# Side-Chain Swaps in a Nanobody Against a Planctomycetota Nucleic Acid-Binding Protein

The most distinctive residue of this site is a helical glutamate that, together with a nearby aspartate, holds a single lysine of the binder. The target is a nucleic acid-binding protein from Planctomycetota, and the sequence shown may be one domain of it. The binder is a nanobody of 116 residues. Every structure and every outcome below is computed; nothing here has been measured in a laboratory.

Target sequence: MIFVDTWAWIGMADDTDQYHAAVIKQHRKLLKKNRRYVTTDAVLGELIDYLYDATAEPQARAFIRGLLGKANAGTLQLVHISPEYFQRAWQMRQKYHDKPDISFVDFTSMVVMQDLGIVDVFTGDAHFKKVNLGFRLFP

Starting binder sequence: EVQLVESGGGLVQAGGSLRLFCAASGFTISGLPMAWLRQAPGKRREWVALIKAGGSTYYADSVKDRFTISRDNAKNTVSLQMNSLKPEDTAIYFCARAFKENVTLWGQGTQVTVSS

A model of the two together, with the target as the first chain:
Amino acid sequence: MIFVDTWAWIGMADDTDQYHAAVIKQHRKLLKKNRRYVTTDAVLGELIDYLYDATAEPQARAFIRGLLGKANAGTLQLVHISPEYFQRAWQMRQKYHDKPDISFVDFTSMVVMQDLGIVDVFTGDAHFKKVNLGFRLFP
Amino acid sequence: EVQLVESGGGLVQAGGSLRLFCAASGFTISGLPMAWLRQAPGKRREWVALIKAGGSTYYADSVKDRFTISRDNAKNTVSLQMNSLKPEDTAIYFCARAFKENVTLWGQGTQVTVSS
């Protein structure tokens, strides 16, 4: 399984994004290796907010509906941030107070990854490296 | 179409001031972080200033207290006020749309030249 960060979803959804070509290339490689995607409702929340500002509304709507459809079909694992996940992310925020550039959503993603035993993350964002928890970034 | 267009660049004497403008079209900046980056001859692009959707600002140490980033969501524009300019500020300045610390869209750039 590989965790998919907001960075990767943006790159897939928005062809004006500078990383679009690189993200599509990595996505195709992961699909060829039958990698199952995992993401969270917190990540989707960030994605929804971004796409509704950065793309036309019908484009944003279609992409989000597609992801939710894949989640309902079981081809995308969508994890909800439970009260327990929230509390653990809050503890991480306090532990890494010296890294203000890491968002709370990133901490919720890290908590979910640890709980599920996932070390691979689809992101171009160095935040997952900064915590030294053994995460491996794709690409 | 979706684009960022910079203006206001030019030649200025050291110690002078210049105001750069960036107009966004094809999307709305109001919910998005916006930034200015620059590229001096022979150097890599570097972050100059970032403004979050909520108005919080961040600056490179080399420009702090001299440069001010601002946004006008009603006009869909971002600006960079540059005061106390130095020859080291000579660069092509790029407006950028961002997601967190990642540029998602670049402008074409505007030249700023600071003469001694």
């Amino acid at each position: 399984m590989i965790f998919v960060d907001t960075w990767a979803w943006i790159g897939m959804a928005d062809d004006t994004d500078q990383y679009h070509a690189a993200v599509i290339k990595q996505h195709r490689k992961l699909l060829k290796k039958n990698r199952r995607y995992v993401t969270t409702d917190a990540v989707l929340g960030e994605l929804i907010d971004y796409l509704y500002d950065a793309t036309a509304e019908p484009q944003a709507r279609a992409f989000i509906r597609g992801l939710l459809g894949k989640a309902n079909a079981g081809t995308l694992q969508l994890v909800h941030i439970s009260p327990e996940y929230f509390q653990r992310a809050w503890q991480m925020r306090q532990k890494y107070h010296d890294k203000p550039d890491i968002s709370f959503v990133d901490f919720t993603s890290m908590v979910v990854m640890q709980d599920l035993g996932i070390v691979d993350v689809f992101t171009g964002d160095a935040h997952f490296k900064k915590v030294n928890l053994g995460f491996r970034l794709f690409p | 179409e979706v684009q960022l267009v910079e203006s206001g660049g030019g030649l200025v004497q050291a110690g002078g001031s210049l105001r750069l403008f960036c107009a966004a079209s094809g999307f709305t900046i109001s919910g998005l972080p916006m930034a200015w980056l620059r590229q001096a001859p022979g150097k890599r692009r570097e972050w100059v200033a970032l403004i979050k959707a909520g108005g919080s600002t961040y600056y490179a140490d080399s420009v702090k207290d001299r440069f001010t980033i601002s946004r006008d969501n009603a006009k869909n524009t971002v600006s960079l006020q540059m005061n106390s300019l130095k020859p080291e500020d000579t660069a092509i300045y790029f407006c950028a749309r961002a997601f967190k610390e990642n540029v998602t869209l670049w402008g074409q750039g505007t030249q700023v030249t600071v003469s001694s």

Numbering runs sequentially along each chain and does not follow an antibody scheme. The glutamate is target Glu46 and its partner is target Asp106. In the starting model, binder Lys100 forms salt bridges with both and hydrogen-bonds to target Ser103. Lys100 belongs to the third CDR loop (CDR3), which supplies most of the interface. Beside it, Arg97 pairs with target Asp14 and hydrogen-bonds to Thr16 and Tyr50, while Phe99 sits among Thr6, Ile10 and Tyr50. Asn102 rests on target Trp7. Val103 and Thr104 make backbone hydrogen bonds to target Gln18. From the first CDR loop (CDR1), Phe27, Thr28 and Leu32 reach the stretch around target Asp53 and Ala54.

Each variant below is compared with the parent, meaning the best design so far.

## 1. G31P

G31P renders the binder far less sticky toward the target, according to the prediction. The parent stays as it is. Gly31 is in CDR1, where it only grazes target Asp53. With proline there, the model no longer settles on a trustworthy pose, so no new contacts can be read. Proline is much more rigid than glycine, and the loop probably tolerates that poorly.

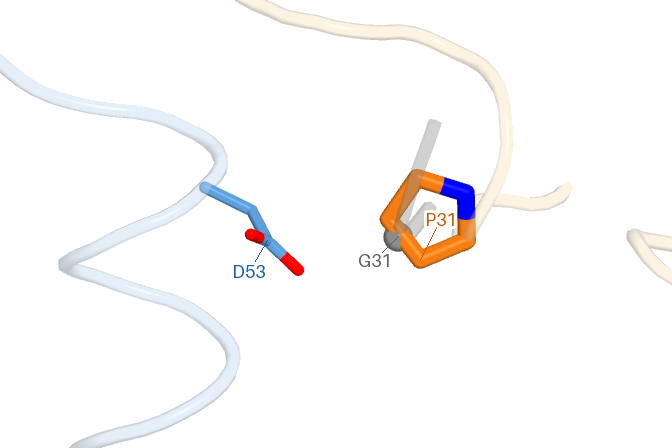
Close-up of G31P, with the old side chain in gray, the new one in orange and target Asp53 in blue. These views use one predicted model apiece and draw its polar contacts as dashes; some don't hold up in repeat predictions, and the text doesn't count them.

## 2. Y58E and N102F

The variant with Y58E and N102F is predicted to associate more readily than the parent, and it becomes the new parent. Residue 58, in the second CDR loop, has no steady target contact as tyrosine or as glutamate. Residue 102, in CDR3, changes more visibly: Asn102 rests on target Trp7 alone, whereas Phe102 covers Trp7 and also reaches Gly124 and Asp125. Binder Glu101 no longer sits near target Asp101, which carries the same charge. Apolar phenylalanine probably suits Trp7 better than polar asparagine, but the two swaps arrive together and neither can be given the credit.

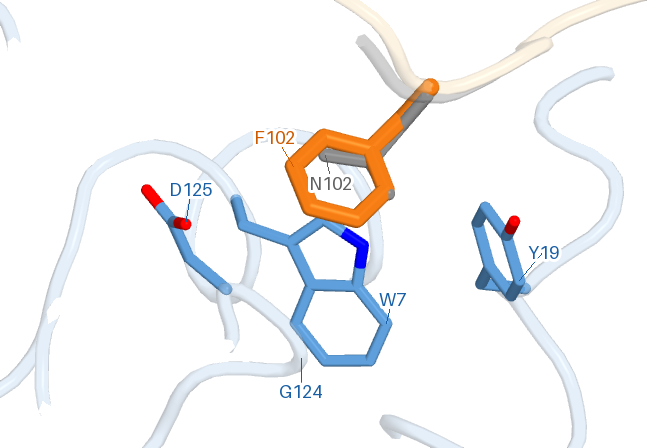
Close-up of N102F beside target residues Trp7, Tyr19, Gly124 and Asp125.

## 3. E101D

Were E101D adopted, the binder would be expected to bind the target more loosely, so the parent is kept. Glu101, in CDR3, lies near target Asp125, an uncomfortable pairing of two negative charges. The shorter Asp101 gains a hydrogen bond to target His127 but now sits near both Asp101 and Asp125 of the target. Neighboring Phe102 also loses its contact with Gly124. The added crowding of negative charge may outweigh the new hydrogen bond.

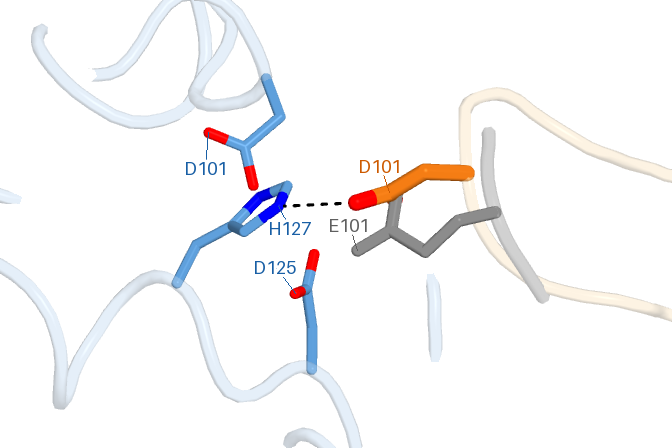
Close-up of E101D beside target residues Asp101, Asp125 and His127.

## 4. E101D and F102A

With E101D and F102A together, the modelled hold of the binder on the target loosens greatly, and the parent remains. Phe102 in the parent lies against target Trp7, Gly124 and Asp125, next to Glu101 and its like-charged neighbor Asp125. In the variant no reliable pose emerges, so the fate of these contacts is unknown. Alanine has far less apolar surface than phenylalanine, which may add to the cost of E101D, already predicted to weaken binding by itself.

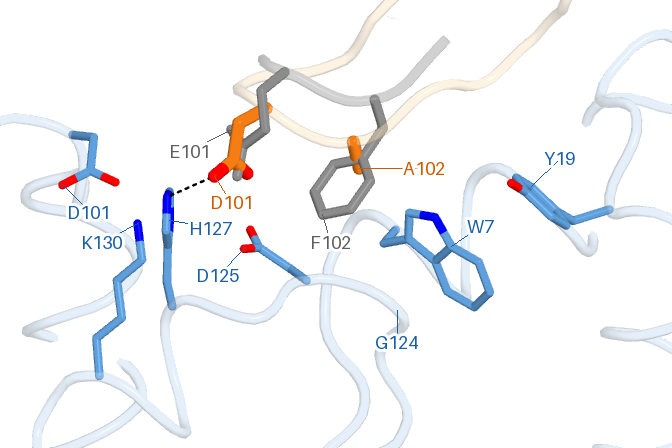
Close-up of E101D and F102A, with target residues including Trp7, Tyr19, Asp101, Asp125 and His127.

## 5. P33S

P33S, binder against the target: a predicted improvement on the parent, and the swap is carried forward. Residue 33 is in CDR1 and has no steady contact with the target either as proline or as serine. The one recorded change is elsewhere, where Phe102 now also touches target Tyr19. Any benefit of serine must therefore be indirect, and the contacts don't show how it arises.

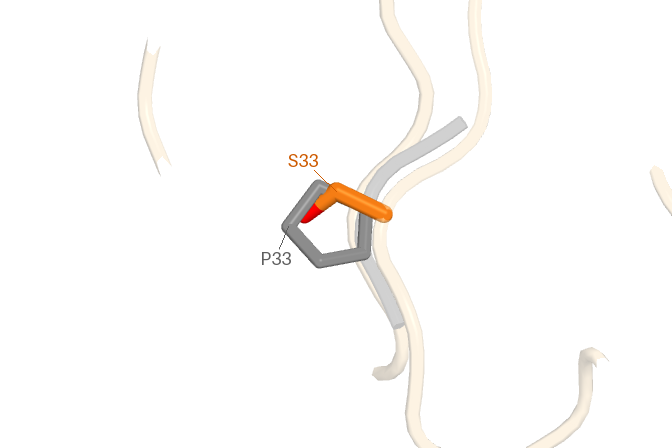
Close-up of P33S, where no target residue is close enough to be drawn.

## 6. F99Y and F102G

F99Y and F102G versus the parent: far weaker, by prediction, and the parent stands. Phe99 sits in CDR3 against target Thr6, Ile10 and Tyr50, while Phe102 covers Trp7, Tyr19, Gly124 and Asp125. The variant gives no dependable pose in which to look for either set of contacts. Tyrosine brings a polar hydroxyl to a partly apolar spot, and glycine removes the side chain at 102 altogether. Either could do harm, and this pair can't separate them.

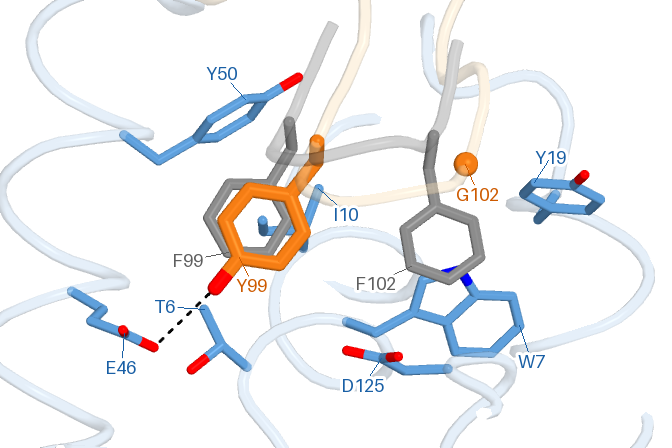
Close-up of F99Y and F102G, with target residues including Trp7, Ile10, Tyr19, Glu46 and Tyr50.

## 7. V103M

V103M renders the binder about as sticky toward the target as before, in the model's estimate, and the parent is retained. Val103, in CDR3, holds target Gln18 through a hydrogen bond from its own backbone. Met103 keeps that bond, and binder Trp106 additionally comes to rest on Gln18. Because the bond doesn't involve the side chain, it is reasonable that this exchange of one apolar residue for another matters little.

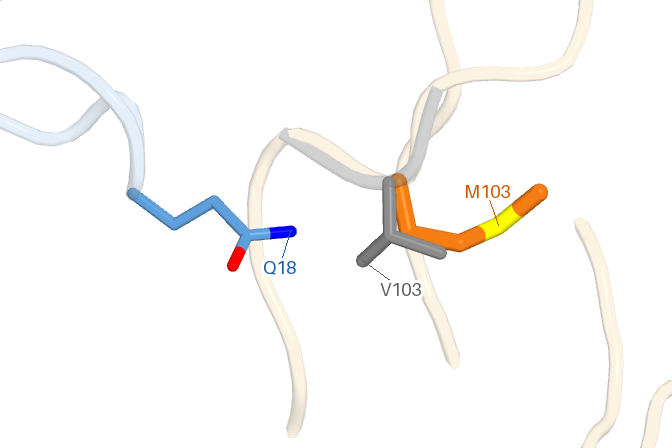
Close-up of V103M beside target Gln18.

## 8. K100H

The K100H variant is predicted to associate far less readily than the parent, which is left unchanged. Lys100 is the CDR3 residue that forms salt bridges with target Glu46 and Asp106 and hydrogen-bonds to Ser103. With histidine, the model finds no pose it can support. Histidine is shorter and often uncharged near neutral pH, so it is probably a poor replacement between two acids.

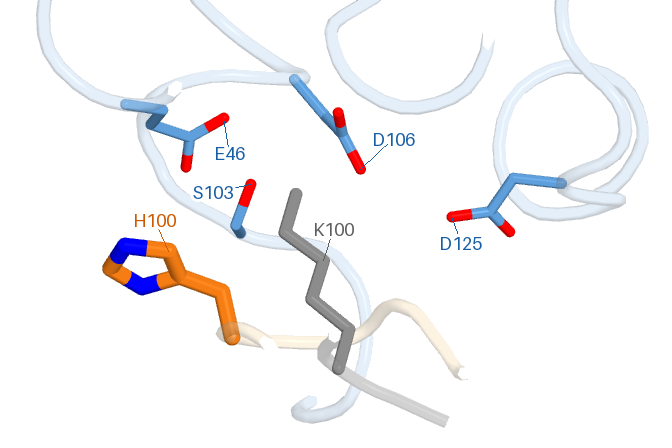
Close-up of K100H beside target residues Glu46, Ser103, Asp106 and Asp125.

## 9. G31A and F99S

Were G31A and F99S adopted, the binder would be expected to bind the target much more loosely; the parent stays. Gly31 only brushes target Asp53, while Phe99 fills the space beside Thr6, Ile10 and Tyr50. Once both are changed, the predicted complex is too uncertain to interpret. Serine is small and polar, so it likely can't replace the apolar bulk of phenylalanine, although the share owed to G31A remains open.

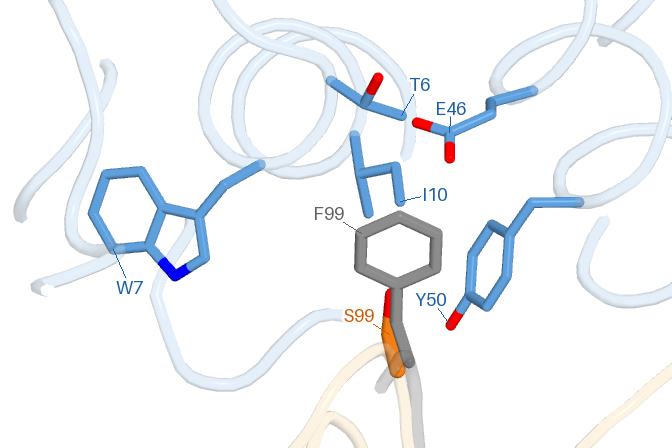
Close-up of F99S laid onto the earlier design's pose, with target residues Thr6, Trp7, Ile10, Glu46 and Tyr50.

## 10. F102K and V103M

With F102K and V103M, the computed hold of the binder on the target loosens, and the parent is kept. Lys102 still lies against target Trp7 and Tyr19, hydrogen-bonds to the backbone of Trp7 and forms a salt bridge with Asp17. It gives up Gly124 and Asp125. Met103 keeps the backbone hydrogen bond to Gln18, Arg97 gains a contact with Ala54, and Glu101 now also sits near Asp101. V103M alone is predicted to be nearly neutral, so the loss probably comes mainly from F102K. The new polar bonds evidently don't make up for the missing phenylalanine in the model.

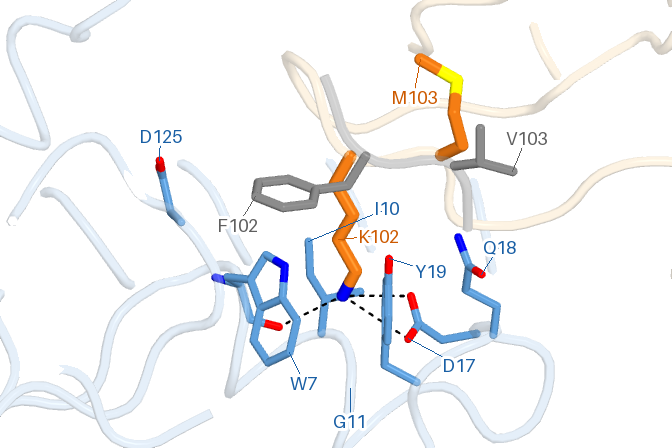
Close-up of F102K and V103M, with target residues including Trp7, Asp17, Gln18, Tyr19 and Asp125.

## 11. F102M

F102M, binder against the target: a large predicted regression from the parent, which remains in place. Met102 still touches target Trp7 and Asp125 but loses Tyr19 and Gly124. Glu101 also moves away from the like charge of Asp125, which might have been expected to help. Methionine is apolar but lacks an aromatic ring. That difference may contribute, yet the contacts alone don't account for so large a drop.

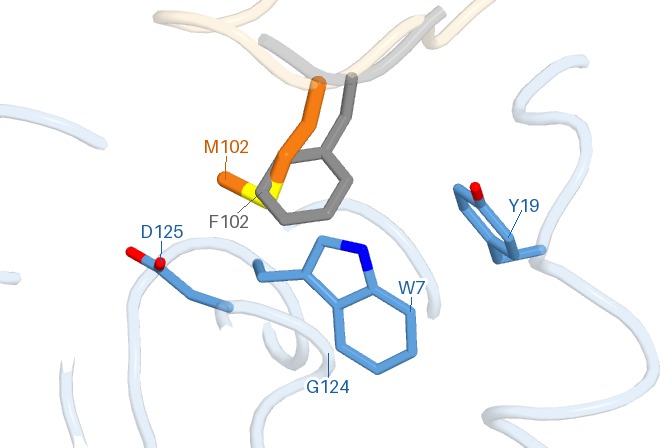
Close-up of F102M beside target residues Trp7, Tyr19, Gly124 and Asp125.

## 12. L32Y

L32Y versus the parent: far weaker, by prediction, so leucine stays. Leu32 is a CDR1 residue that nestles against target Tyr50, Asp53 and Ala54. With tyrosine the model offers no convincing placement of the binder. Tyrosine is larger and more polar than leucine, and it probably fits this spot badly.

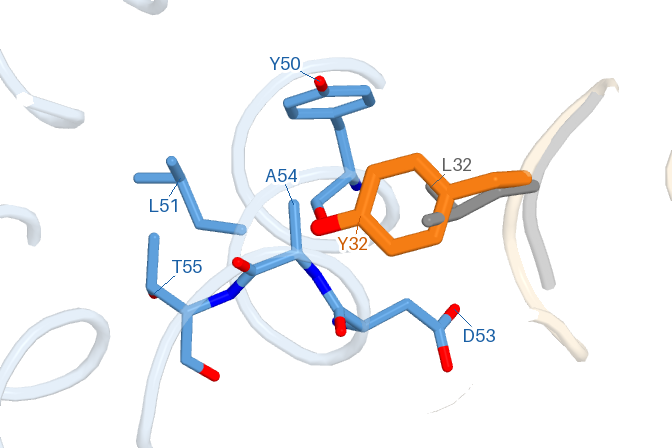
Close-up of L32Y laid onto the earlier design's pose, with target residues Tyr50, Leu51, Asp53, Ala54 and Thr55.

## 13. E101Y

E101Y renders the binder less sticky toward the target, as modelled, and the parent holds. The swap removes the negative charge that Glu101 places near target Asp125, and Tyr101 rests on target Asp101 instead. Relief from repulsion is therefore not enough to improve the prediction. A bulky aromatic ring against a charged aspartate may be a poor exchange.

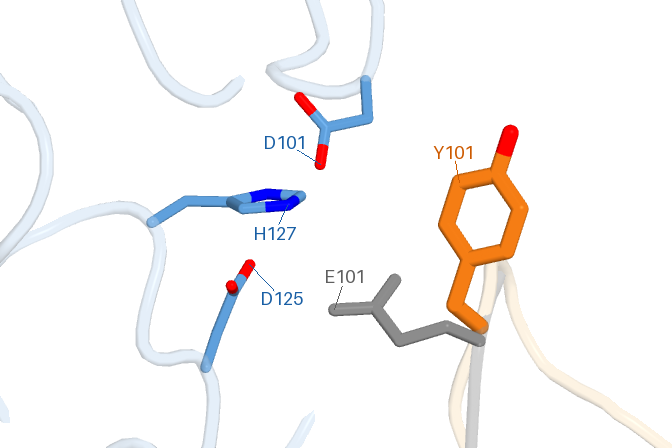
Close-up of E101Y beside target residues Asp101, Asp125 and His127.

## 14. R97K

The R97K variant is predicted to associate less readily than the parent, which is retained. Arg97, in CDR3, pairs with target Asp14 and hydrogen-bonds to Thr16 and Tyr50. Lys97 keeps the first two interactions, loses Tyr50, and turns to Ala54, including a hydrogen bond to its backbone. The whole pose shifts. Ser33 gains a hydrogen bond to Asp53 and Arg44 a salt bridge with Asp101, but Thr28 loses its backbone hydrogen bond to Asp53 and Leu32 its contact with Tyr50. Positive charge alone seems insufficient here; arginine's larger head group can probably serve more partners at once.

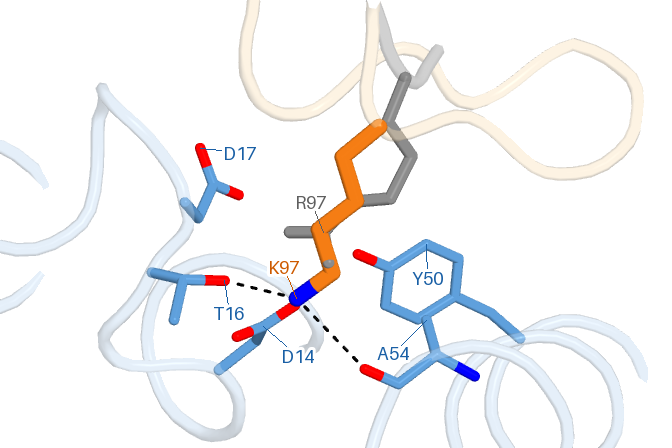
Close-up of R97K beside target residues Asp14, Thr16, Asp17, Tyr50 and Ala54.

## 15. G31F and V103I

Were G31F and V103I adopted, the binder would be expected to bind the target much more loosely, so neither is carried forward. Phe31 lies against target Asp53, which glycine merely grazes. Ile103 preserves the backbone hydrogen bond to Gln18. The extra contact at 31 brings no predicted gain, perhaps because a large apolar ring suits a charged aspartate poorly. The two swaps aren't separated, however.

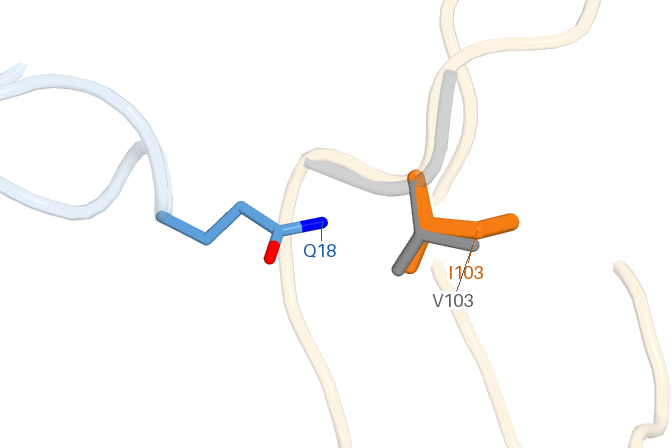
Close-up of V103I beside target Gln18.

## 16. F102V

With F102V, the predicted hold of the binder on the target is about unchanged, and the parent keeps its phenylalanine. Val102 retains target Trp7 and Tyr19 while giving up Gly124 and Asp125. A smaller apolar side chain thus appears sufficient here, and the two lost contacts seem to matter little. Why valine fares so much better than methionine is not clear from the contacts.

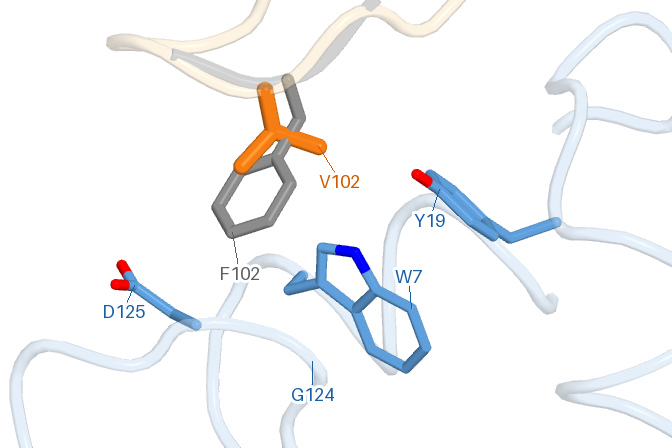
Close-up of F102V beside target residues Trp7, Tyr19, Gly124 and Asp125.

## 17. A98V

A98V, binder against the target: a predicted improvement on the parent, and valine is carried forward. Residue 98 is in CDR3, between the important Arg97 and Phe99, yet it just skims target Tyr50 both before and after the swap. No contact changes, so the interface doesn't explain the gain. Valine's branched side chain might steady the loop, but that is only a possibility.

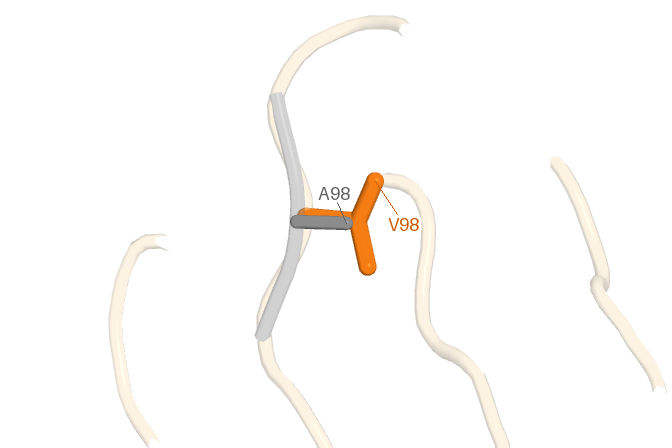
Close-up of A98V, where no target residue is close enough to be drawn.

## 18. F102A

F102A versus the parent: weaker, by prediction, and phenylalanine remains. Phe102 covers target Trp7, Tyr19, Gly124 and Asp125, whereas Ala102 scarcely meets Trp7 and loses the rest. Alanine is probably too small to replace the apolar surface that phenylalanine provides.

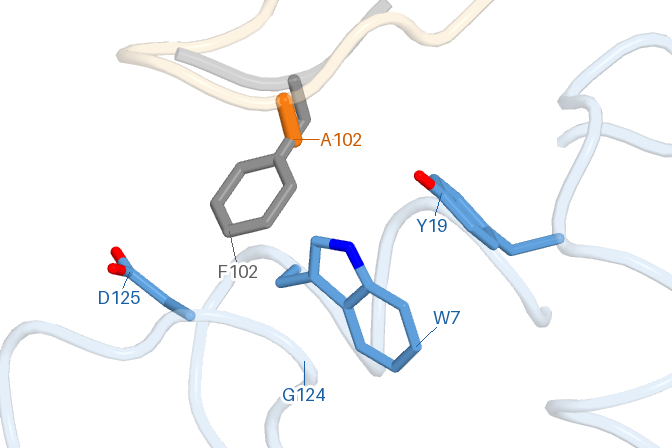
Close-up of F102A beside target residues Trp7, Tyr19, Gly124 and Asp125.

## The best design

The overall best is the parent carrying Y58E, N102F, P33S and A98V. It is predicted to bind far better than the starting design, and its modelled interface is confident.

Best binder sequence: EVQLVESGGGLVQAGGSLRLFCAASGFTISGLSMAWLRQAPGKRREWVALIKAGGSTEYADSVKDRFTISRDNAKNTVSLQMNSLKPEDTAIYFCARVFKEFVTLWGQGTQVTVSS

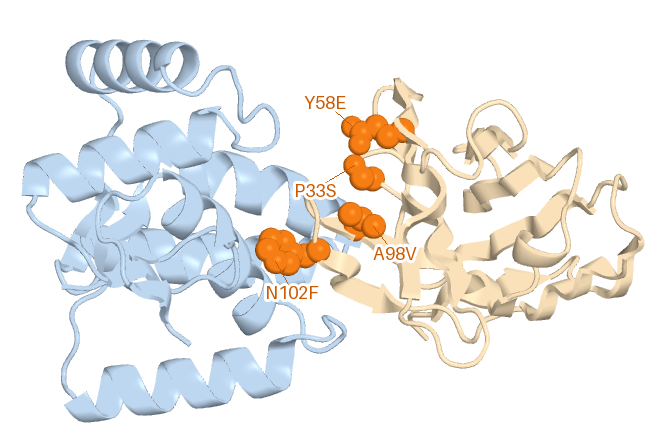
The whole final complex, with the target in pale blue, the binder in pale orange and the side chains that differ from the start as orange spheres.

## What this target wants from a binder

The predictions favor a CDR3 that brings positive charge to the target's acids and apolar surface to the ground between them. Position 100 wants lysine for Glu46 and Asp106, and histidine is a poor stand-in. Position 97 wants arginine, since lysine keeps the bond to Asp14 but is still predicted to be weaker.

Position 99 appears to want phenylalanine beside Thr6, Ile10 and Tyr50, though its swaps were only tried alongside others. Position 102 favors phenylalanine or valine over Trp7 and Tyr19. Alanine is predicted to be weaker, methionine much weaker, and lysine probably weaker too. Position 103 works through its backbone and accepts methionine, while isoleucine is untested alone.

In CDR1, leucine at 32 is favored over tyrosine. Glycine at 31 is best left alone: proline is strongly disfavored, and the pairs containing alanine or phenylalanine there also fare badly. At 101, glutamate outperforms both aspartate and tyrosine in the predictions despite its like-charged neighbor, so removing a repulsion is no guarantee of a gain.

Finally, serine at 33 and valine at 98 are predicted to help without new contacts of their own, and glutamate at 58 came only with N102F. Positions beyond the direct interface therefore deserve attention, even when their effect can't yet be explained.